# Side-chain requirements for a minibinder against a rosid sulfurtransferase

The chemical problem at this site is to cover a patch of nonpolar side chains without stranding the polar groups around it. The target, a sulfurtransferase from rosids, presents a largely hydrophobic helix bordered by loops and charged residues, and the binder is a small protein of 87 residues. All structures and binding effects described here are computed, not measured.

Target sequence: MKKIWVSNSMSKKGSKLVIKVKSNIEERTHQHIDARSKTRFDGAAPEPRKGIKSGHVPGSKCIPFMQMLDSSQTLLPSDELKKRFDQEGISLERPVVASCGTGVTACILALGLRRLGKPDVAVYDGSWTEWGSNPETPVESS

Starting binder: QEFLKVFLKKVLSILLKGDDDDKIKKSKVKKIYKESKKETEDEDDDSDEVKEFMKKIESSDDKGGLNIIKFIKHVFKFAVPFAKKFD

The predicted pose of the binder on its target:
Amino acid sequence: MKKIWVSNSMSKKGSKLVIKVKSNIEERTHQHIDARSKTRFDGAAPEPRKGIKSGHVPGSKCIPFMQMLDSSQTLLPSDELKKRFDQEGISLERPVVASCGTGVTACILALGLRRLGKPDVAVYDGSWTEWGSNPETPVESS
Amino acid sequence: QEFLKVFLKKVLSILLKGDDDDKIKKSKVKKIYKESKKETEDEDDDSDEVKEFMKKIESSDDKGGLNIIKFIKHVFKFAVPFAKKFD
């Protein structure tokens, strides 16, 4: 499972990763975390790109990537990182998939988890840009 | 902007694969830069932020590599402004 969610650079329209993320909504094999801002996650702010739905993937948890960083913009110490993941009920013992707007800041969540001893975090490369632009994908808002 | 997305993803992937606080080789970063330019077919001049980042990498001691803590700081200084605007 380690690399199933990491896309190649040539995703097809209607990416196979969309299918895997859709099945995870029901199967819950992976804990899904979203690095976007809370306002975008909640559907309260417009998406930066036109034609993209507001909200988040059903069942995902919001952990904005800035929560991984201190005021000097470096990764927090392990005990502080752990608190951030605990606040959202994320277990280090179960698989995790991370997403964001375009796949960049999900890597920052993955780095936080790696510092906690969990290096096998999957990244949904297409992220919200792919999910939110697909008319067939379900969305949830707070 | 497509170049920045591809480049940042690859640079952050280096950090994800660094296990034992190993130093980061500048040749690896240069390879990723070239791959990202080729992959996106981007011939535009680099932004000031990209130029500054690559300058820091070029000036590092190649034999010992760039210290992982300094590399992380350079990456985040480069990546966070991009992420606030686009991601």

At the outset, binder helix 1 lies along target Val104, Cys107, Ala110 and Leu111, while helix 4 reaches toward target Phe65, Leu69 and Leu75. The binder's terminal Asp87 hydrogen-bonds to the target around Gly101, Thr102 and Thr105. Every mutation is made in the binder, and each variant is compared with its parent, the best design up to that point.

## Leu15Ala

Leu15Ala is predicted to be harmless, with no clear gain or loss. Leu15, in helix 1, rests against target Leu111, whereas alanine only grazes Leu111 and Arg114. The leucine's bulk therefore seems to contribute little. The starting design remains the parent.

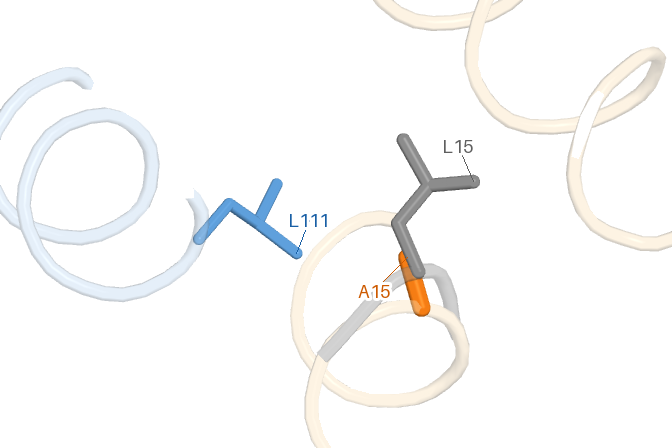
Leu15Ala beside target Leu111, with the old side chain in gray, the new one in orange and target residues in blue. Each close-up shows one of several predicted models, with close polar atoms joined by dashes; the text counts only contacts that most of the models share.

## Leu15Glu

With Leu15Glu the binder is far less likely to bind, by the model. No reliable pose emerges, and the variant is discarded. Since alanine is tolerated, lost packing is an unlikely cause. More plausibly, a carboxylate beside target Leu111 gives up water and finds no polar partner in return.

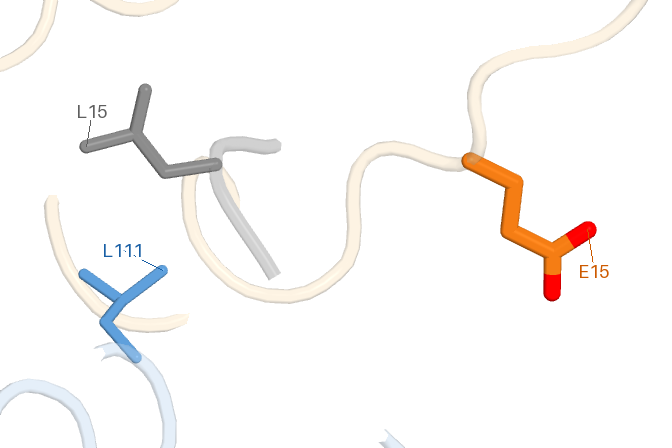
Leu15Glu laid onto the parent's pose, with target Leu111.

## Ala83Val

Ala83Val is predicted to be harmful and is dropped. Ala83, in helix 4, sits against target Phe65, but the valine variant cannot be placed with confidence. The branched side chain may crowd a tight spot, and valine also favors helices less than alanine does.

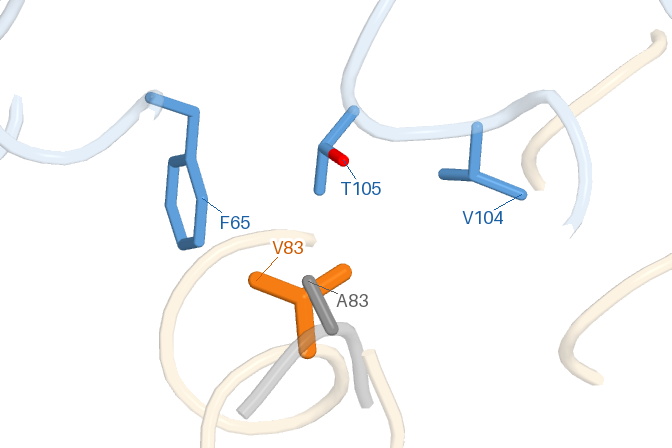
Ala83Val with target Phe65, Val104 and Thr105.

## Leu12Phe

The prediction for Leu12Phe is strongly helpful. Leu12, in helix 1, touches target Val104 and Cys107; phenylalanine keeps these and extends to Ile108 and Leu111. The broad ring appears to fill nonpolar space that leucine leaves open. This variant becomes the parent.

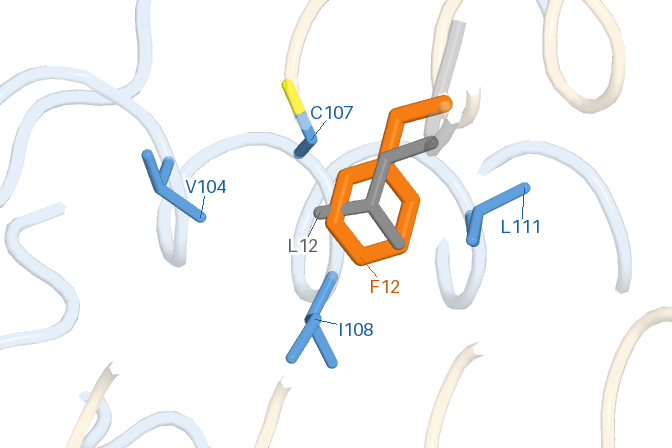
Leu12Phe with target Val104, Cys107, Ile108 and Leu111.

## Lys9Pro and Leu16Ile

Together, Lys9Pro and Leu16Ile are predicted to be very harmful. In the parent, Lys9 forms a salt bridge with target Asp125 and hydrogen-bonds to the backbone of Thr102 and Asp125, while Leu16 covers Cys107, Ala110 and Leu111. The variant has no dependable pose and is rejected. Proline is the natural suspect, since it removes the charge and disrupts helical hydrogen bonding, but this variant cannot separate the two mutations.

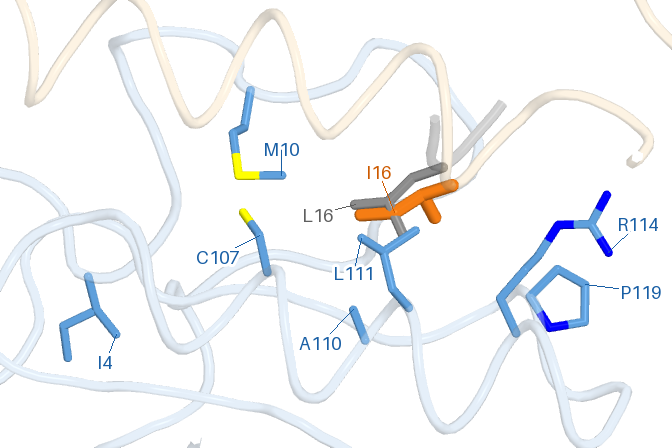
Leu16Ile with nearby target residues, including Cys107, Ala110, Leu111 and Arg114.

## Lys9Thr

Lys9Thr leaves the binder less likely to bind, by the model. Short and uncharged, threonine only brushes target Val104 and Asp125, losing the lysine's salt bridge, hydrogen bonds and packing. The position apparently needs both reach and positive charge, and Lys9 stays.

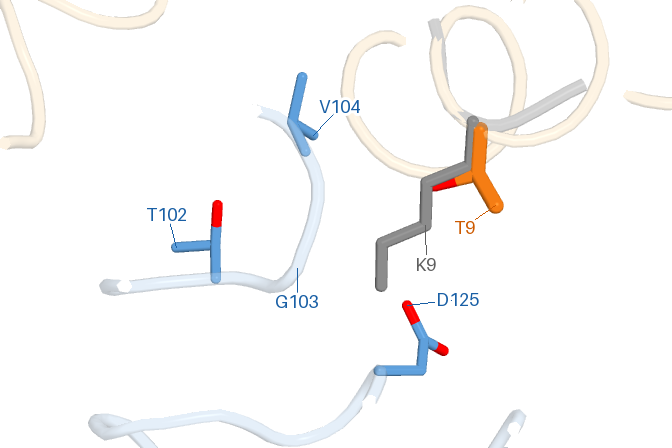
Lys9Thr with target Thr102, Gly103, Val104 and Asp125.

## Leu16Met and Glu39Pro

The pairing of Leu16Met and Glu39Pro is predicted to be harmful and is not kept. Met16 holds target Ala110 but lets go of Cys107 and Leu111. Position 39 makes no lasting target contact before or after, although proline could disturb helix 2. Binder Asp20 gains a salt bridge with target Arg114, while Asp87 loses its hold on Cys100 and Gly101. Either mutation could be responsible.

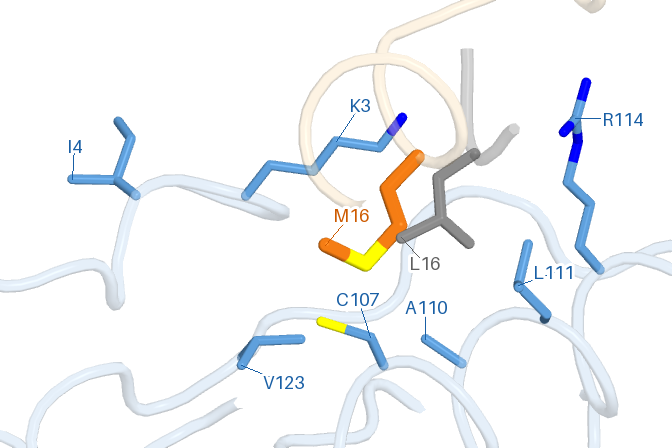
Leu16Met with nearby target residues, including Cys107, Ala110, Leu111 and Arg114.

## Asp19Glu

Asp19Glu is predicted to be neutral. This residue lies in the loop after helix 1, and neither acid makes sustained contact with the target. The parent is unchanged.

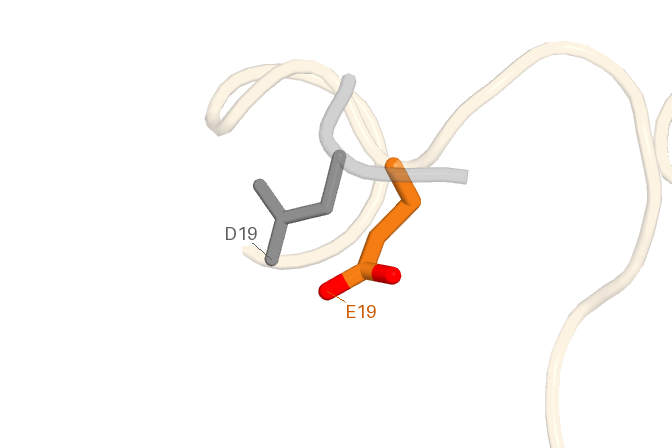
Asp19Glu, with no target residue near enough to be drawn.

## Val80Leu

By the model, Val80Leu makes binding less likely. Val80, in helix 4, touches target Phe65 and Gln73; leucine exchanges Phe65 for Leu69, and the pose shifts. Binder Phe86 gains contacts with target Thr102 and Val104, but Asp87 slips from Cys100 and Gly101 and bonds to Ser37. The longer side chain may push the helix out of position, and valine is retained.

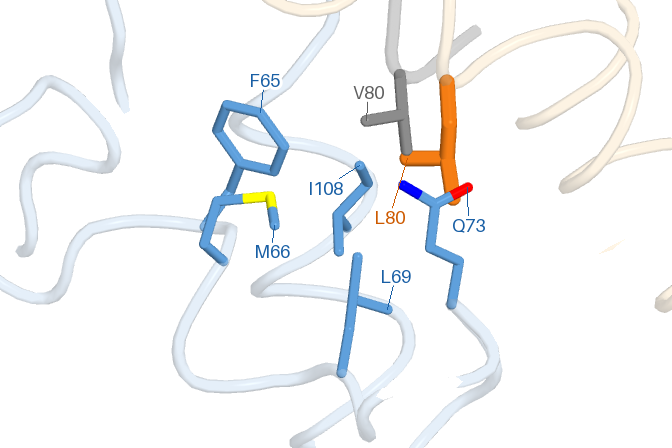
Val80Leu with target Phe65, Met66, Leu69, Gln73 and Ile108.

## Ile72Glu

Ile72Glu is predicted to be helpful. Ile72, in helix 4, has no consistent target partner, whereas glutamate forms a salt bridge with target Arg115. That pairing plausibly outweighs the lost contact between binder Lys73 and target Thr74. Unlike the acid at position 15, this one finds a countercharge. The variant becomes the parent.

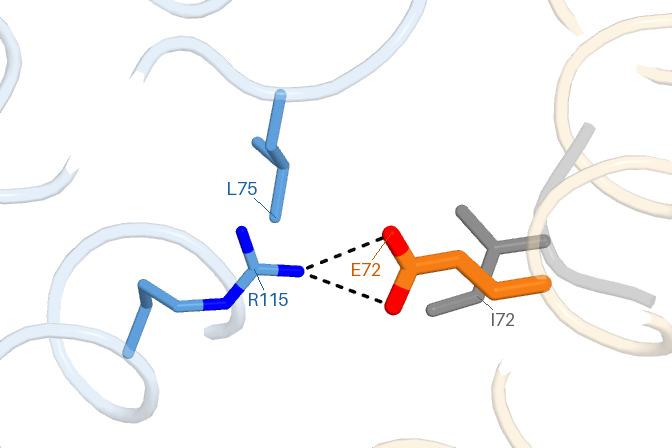
Ile72Glu with target Leu75 and Arg115.

## Asp19Glu, revisited

On the new parent, Asp19Glu is predicted to make no real difference. Asp19 now grazes target Arg114 and glutamate does not, but so faint a contact seems to matter little. The mutation is not adopted.

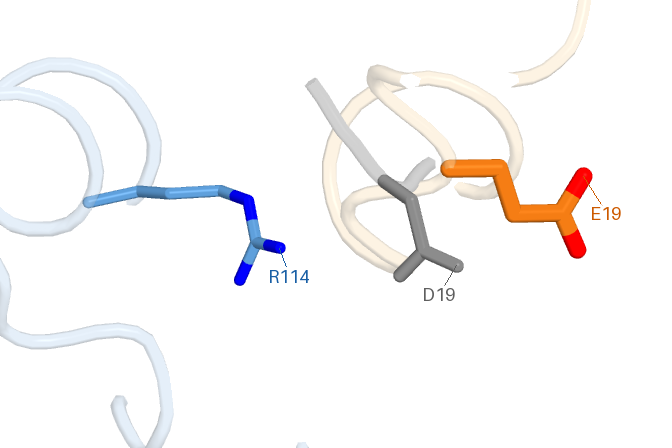
Asp19Glu with target Arg114.

## Lys17Glu

The charge reversal Lys17Glu is predicted to be harmless, though no improvement. Lys17, at the end of helix 1, only skims target Arg114, and glutamate instead leans on target Lys3 without forming a salt bridge. Charge seems unimportant at this edge, and the parent stands.

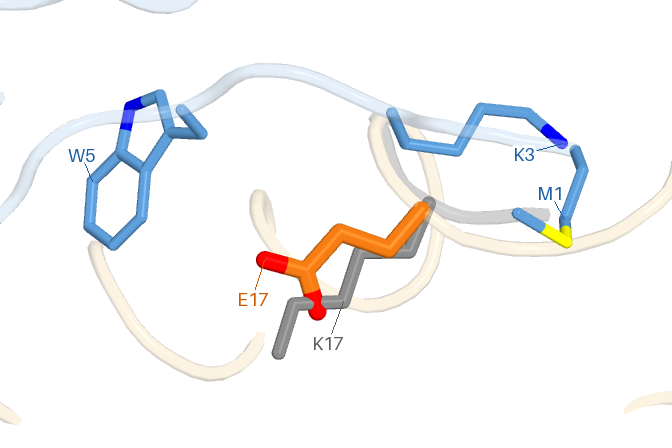
Lys17Glu with target Met1, Lys3 and Trp5.

## Leu16Ile and Asp19Glu

With Leu16Ile and Asp19Glu, the binder is about as likely to bind as its parent, by the model. Ile16 keeps target Cys107, Leu111 and a backbone hydrogen bond to Arg114, but loses Ala110. Binder Phe12 loses Leu111, and Glu19 stays clear of the target. Neither mutation is kept, but the tolerance of isoleucine suggests that proline caused the earlier loss with Lys9Pro and Leu16Ile.

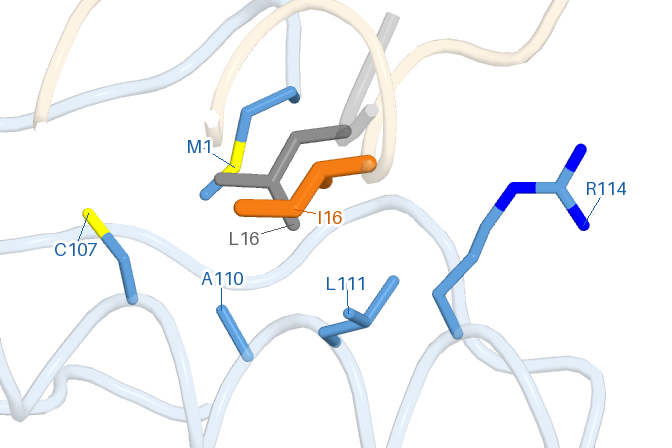
Leu16Ile with target Met1, Cys107, Ala110, Leu111 and Arg114.

## Phe86Leu

Phe86Leu is neutral in the prediction and is set aside. Phe86, at the end of helix 4, hardly reaches target Arg40, while Leu86 hydrogen-bonds through its backbone to Thr102. Binder Asp87 gains a salt bridge with Arg40 and Leu15 a backbone hydrogen bond to Arg114, but Lys9 loses its bond to the Asp125 backbone. These changes may roughly cancel.

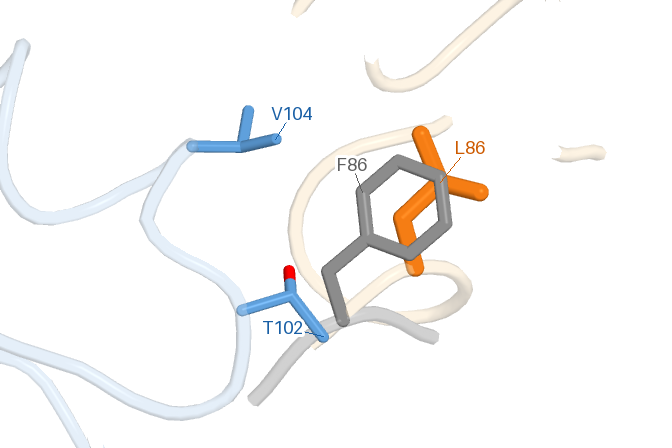
Phe86Leu with target Thr102 and Val104.

## Asp19Glu and Phe76Ile

Combining Asp19Glu with Phe76Ile is predicted to be helpful. In helix 4, Phe76 touches target Leu69, Leu75, Ile108 and Leu111; isoleucine keeps only Leu69 and Leu75. Binder Lys73 regains target Thr74, and Glu19 has no steady partner. The neutrality of Asp19Glu alone hints at position 76, but Phe76Ile is never tested singly, and its reduced packing does not explain the gain. Both mutations pass into the new parent.

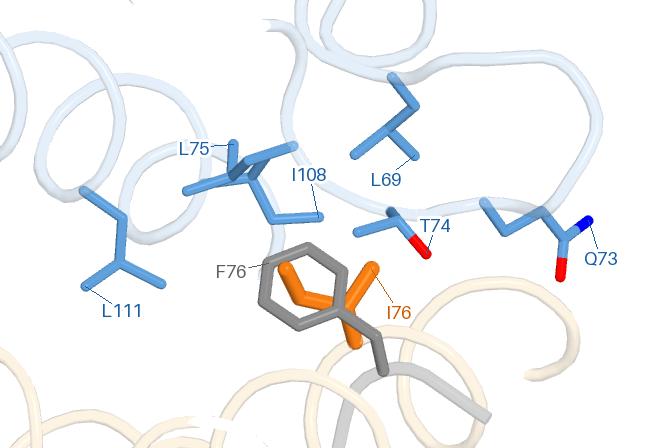
Phe76Ile with target Leu69, Gln73, Thr74, Leu75, Ile108 and Leu111.

## Leu8Met and Phe12Tyr

Leu8Met with Phe12Tyr makes the binder much less likely to bind, by the model. Yet Met8, in helix 1, touches target Val104 just as leucine does, and Tyr12 meets the same residues as phenylalanine. The contacts alone do not account for the loss, and the pair is rejected.

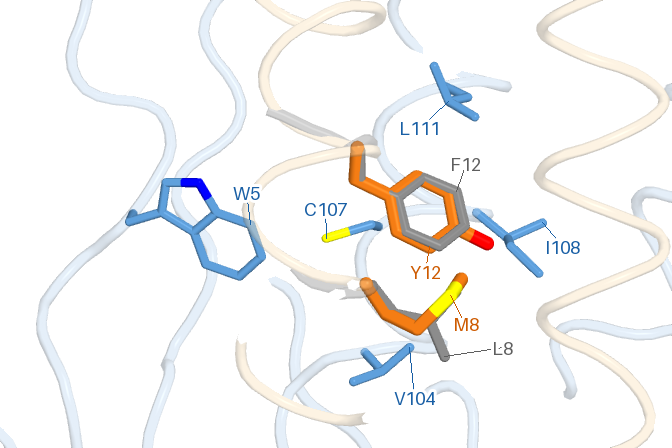
Leu8Met and Phe12Tyr with target Trp5, Val104, Cys107, Ile108 and Leu111.

## Phe12Tyr

Phe12Tyr alone is predicted to be severely harmful. Tyrosine keeps target Cys107, Ile108 and Leu111 but loses Val104, while binder Ala83 picks up Thr105. The added hydroxyl probably lands in a snug, nonpolar space with nothing to hydrogen-bond to. This mutation suffices to explain the preceding result, leaving the effect of Leu8Met unknown. Phe12 stays.

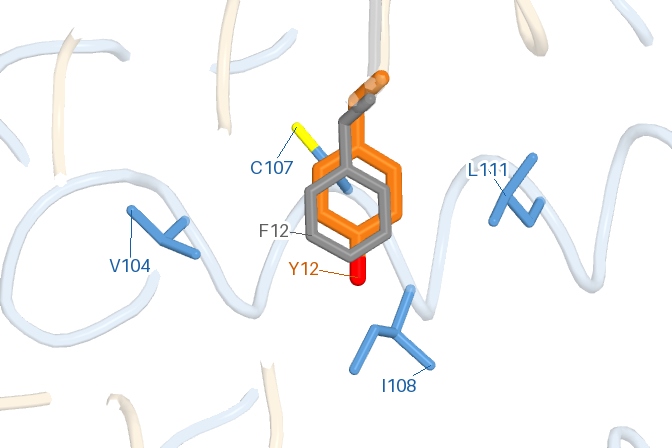
Phe12Tyr with target Val104, Cys107, Ile108 and Leu111.

## The resulting design

The best design carries Leu12Phe, Asp19Glu, Ile72Glu and Phe76Ile. By the model, it is far more likely to bind than the starting design, and its interface is predicted with confidence.

Final binder: QEFLKVFLKKVFSILLKGEDDDKIKKSKVKKIYKESKKETEDEDDDSDEVKEFMKKIESSDDKGGLNIIKFEKHVIKFAVPFAKKFD

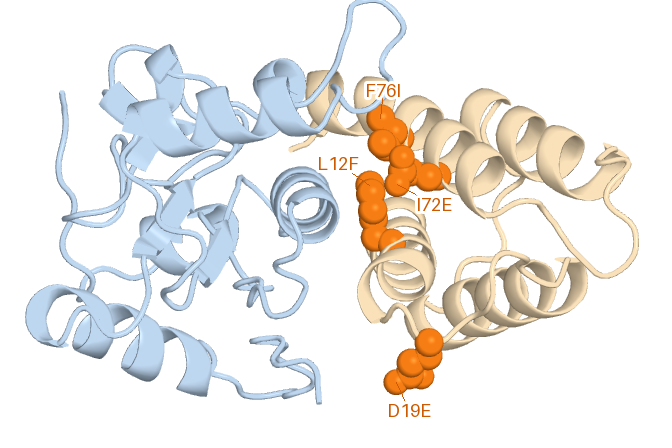
The whole final complex, with the target in pale blue, the binder in pale orange and side chains that differ from the start as orange spheres.

## What the target asks of a binder

The predictions favor a nonpolar center with matched charges at its rim. Binder position 12 does best with phenylalanine, spanning target Val104, Cys107, Ile108 and Leu111. Leucine or isoleucine suits position 16 beside it, and leucine or alanine position 15. Along helix 4, compact nonpolar residues are favored: Val80, Ala83 and, in combination with Glu19, Ile76.

At the rim, the model prefers lysine at position 9 for target Asp125 and glutamate at position 72 for target Arg115. Binder Asp87 keeps its hydrogen bonds around target Gly101, Thr102 and Thr105, though it is never itself mutated. Positions 17, 19 and 86 tolerate the substitutions tried.

The predictions disfavor a hydroxyl on the ring at position 12, an acid at 15, a short uncharged residue at 9, added bulk at 80 or 83 and, less certainly, proline within a helix.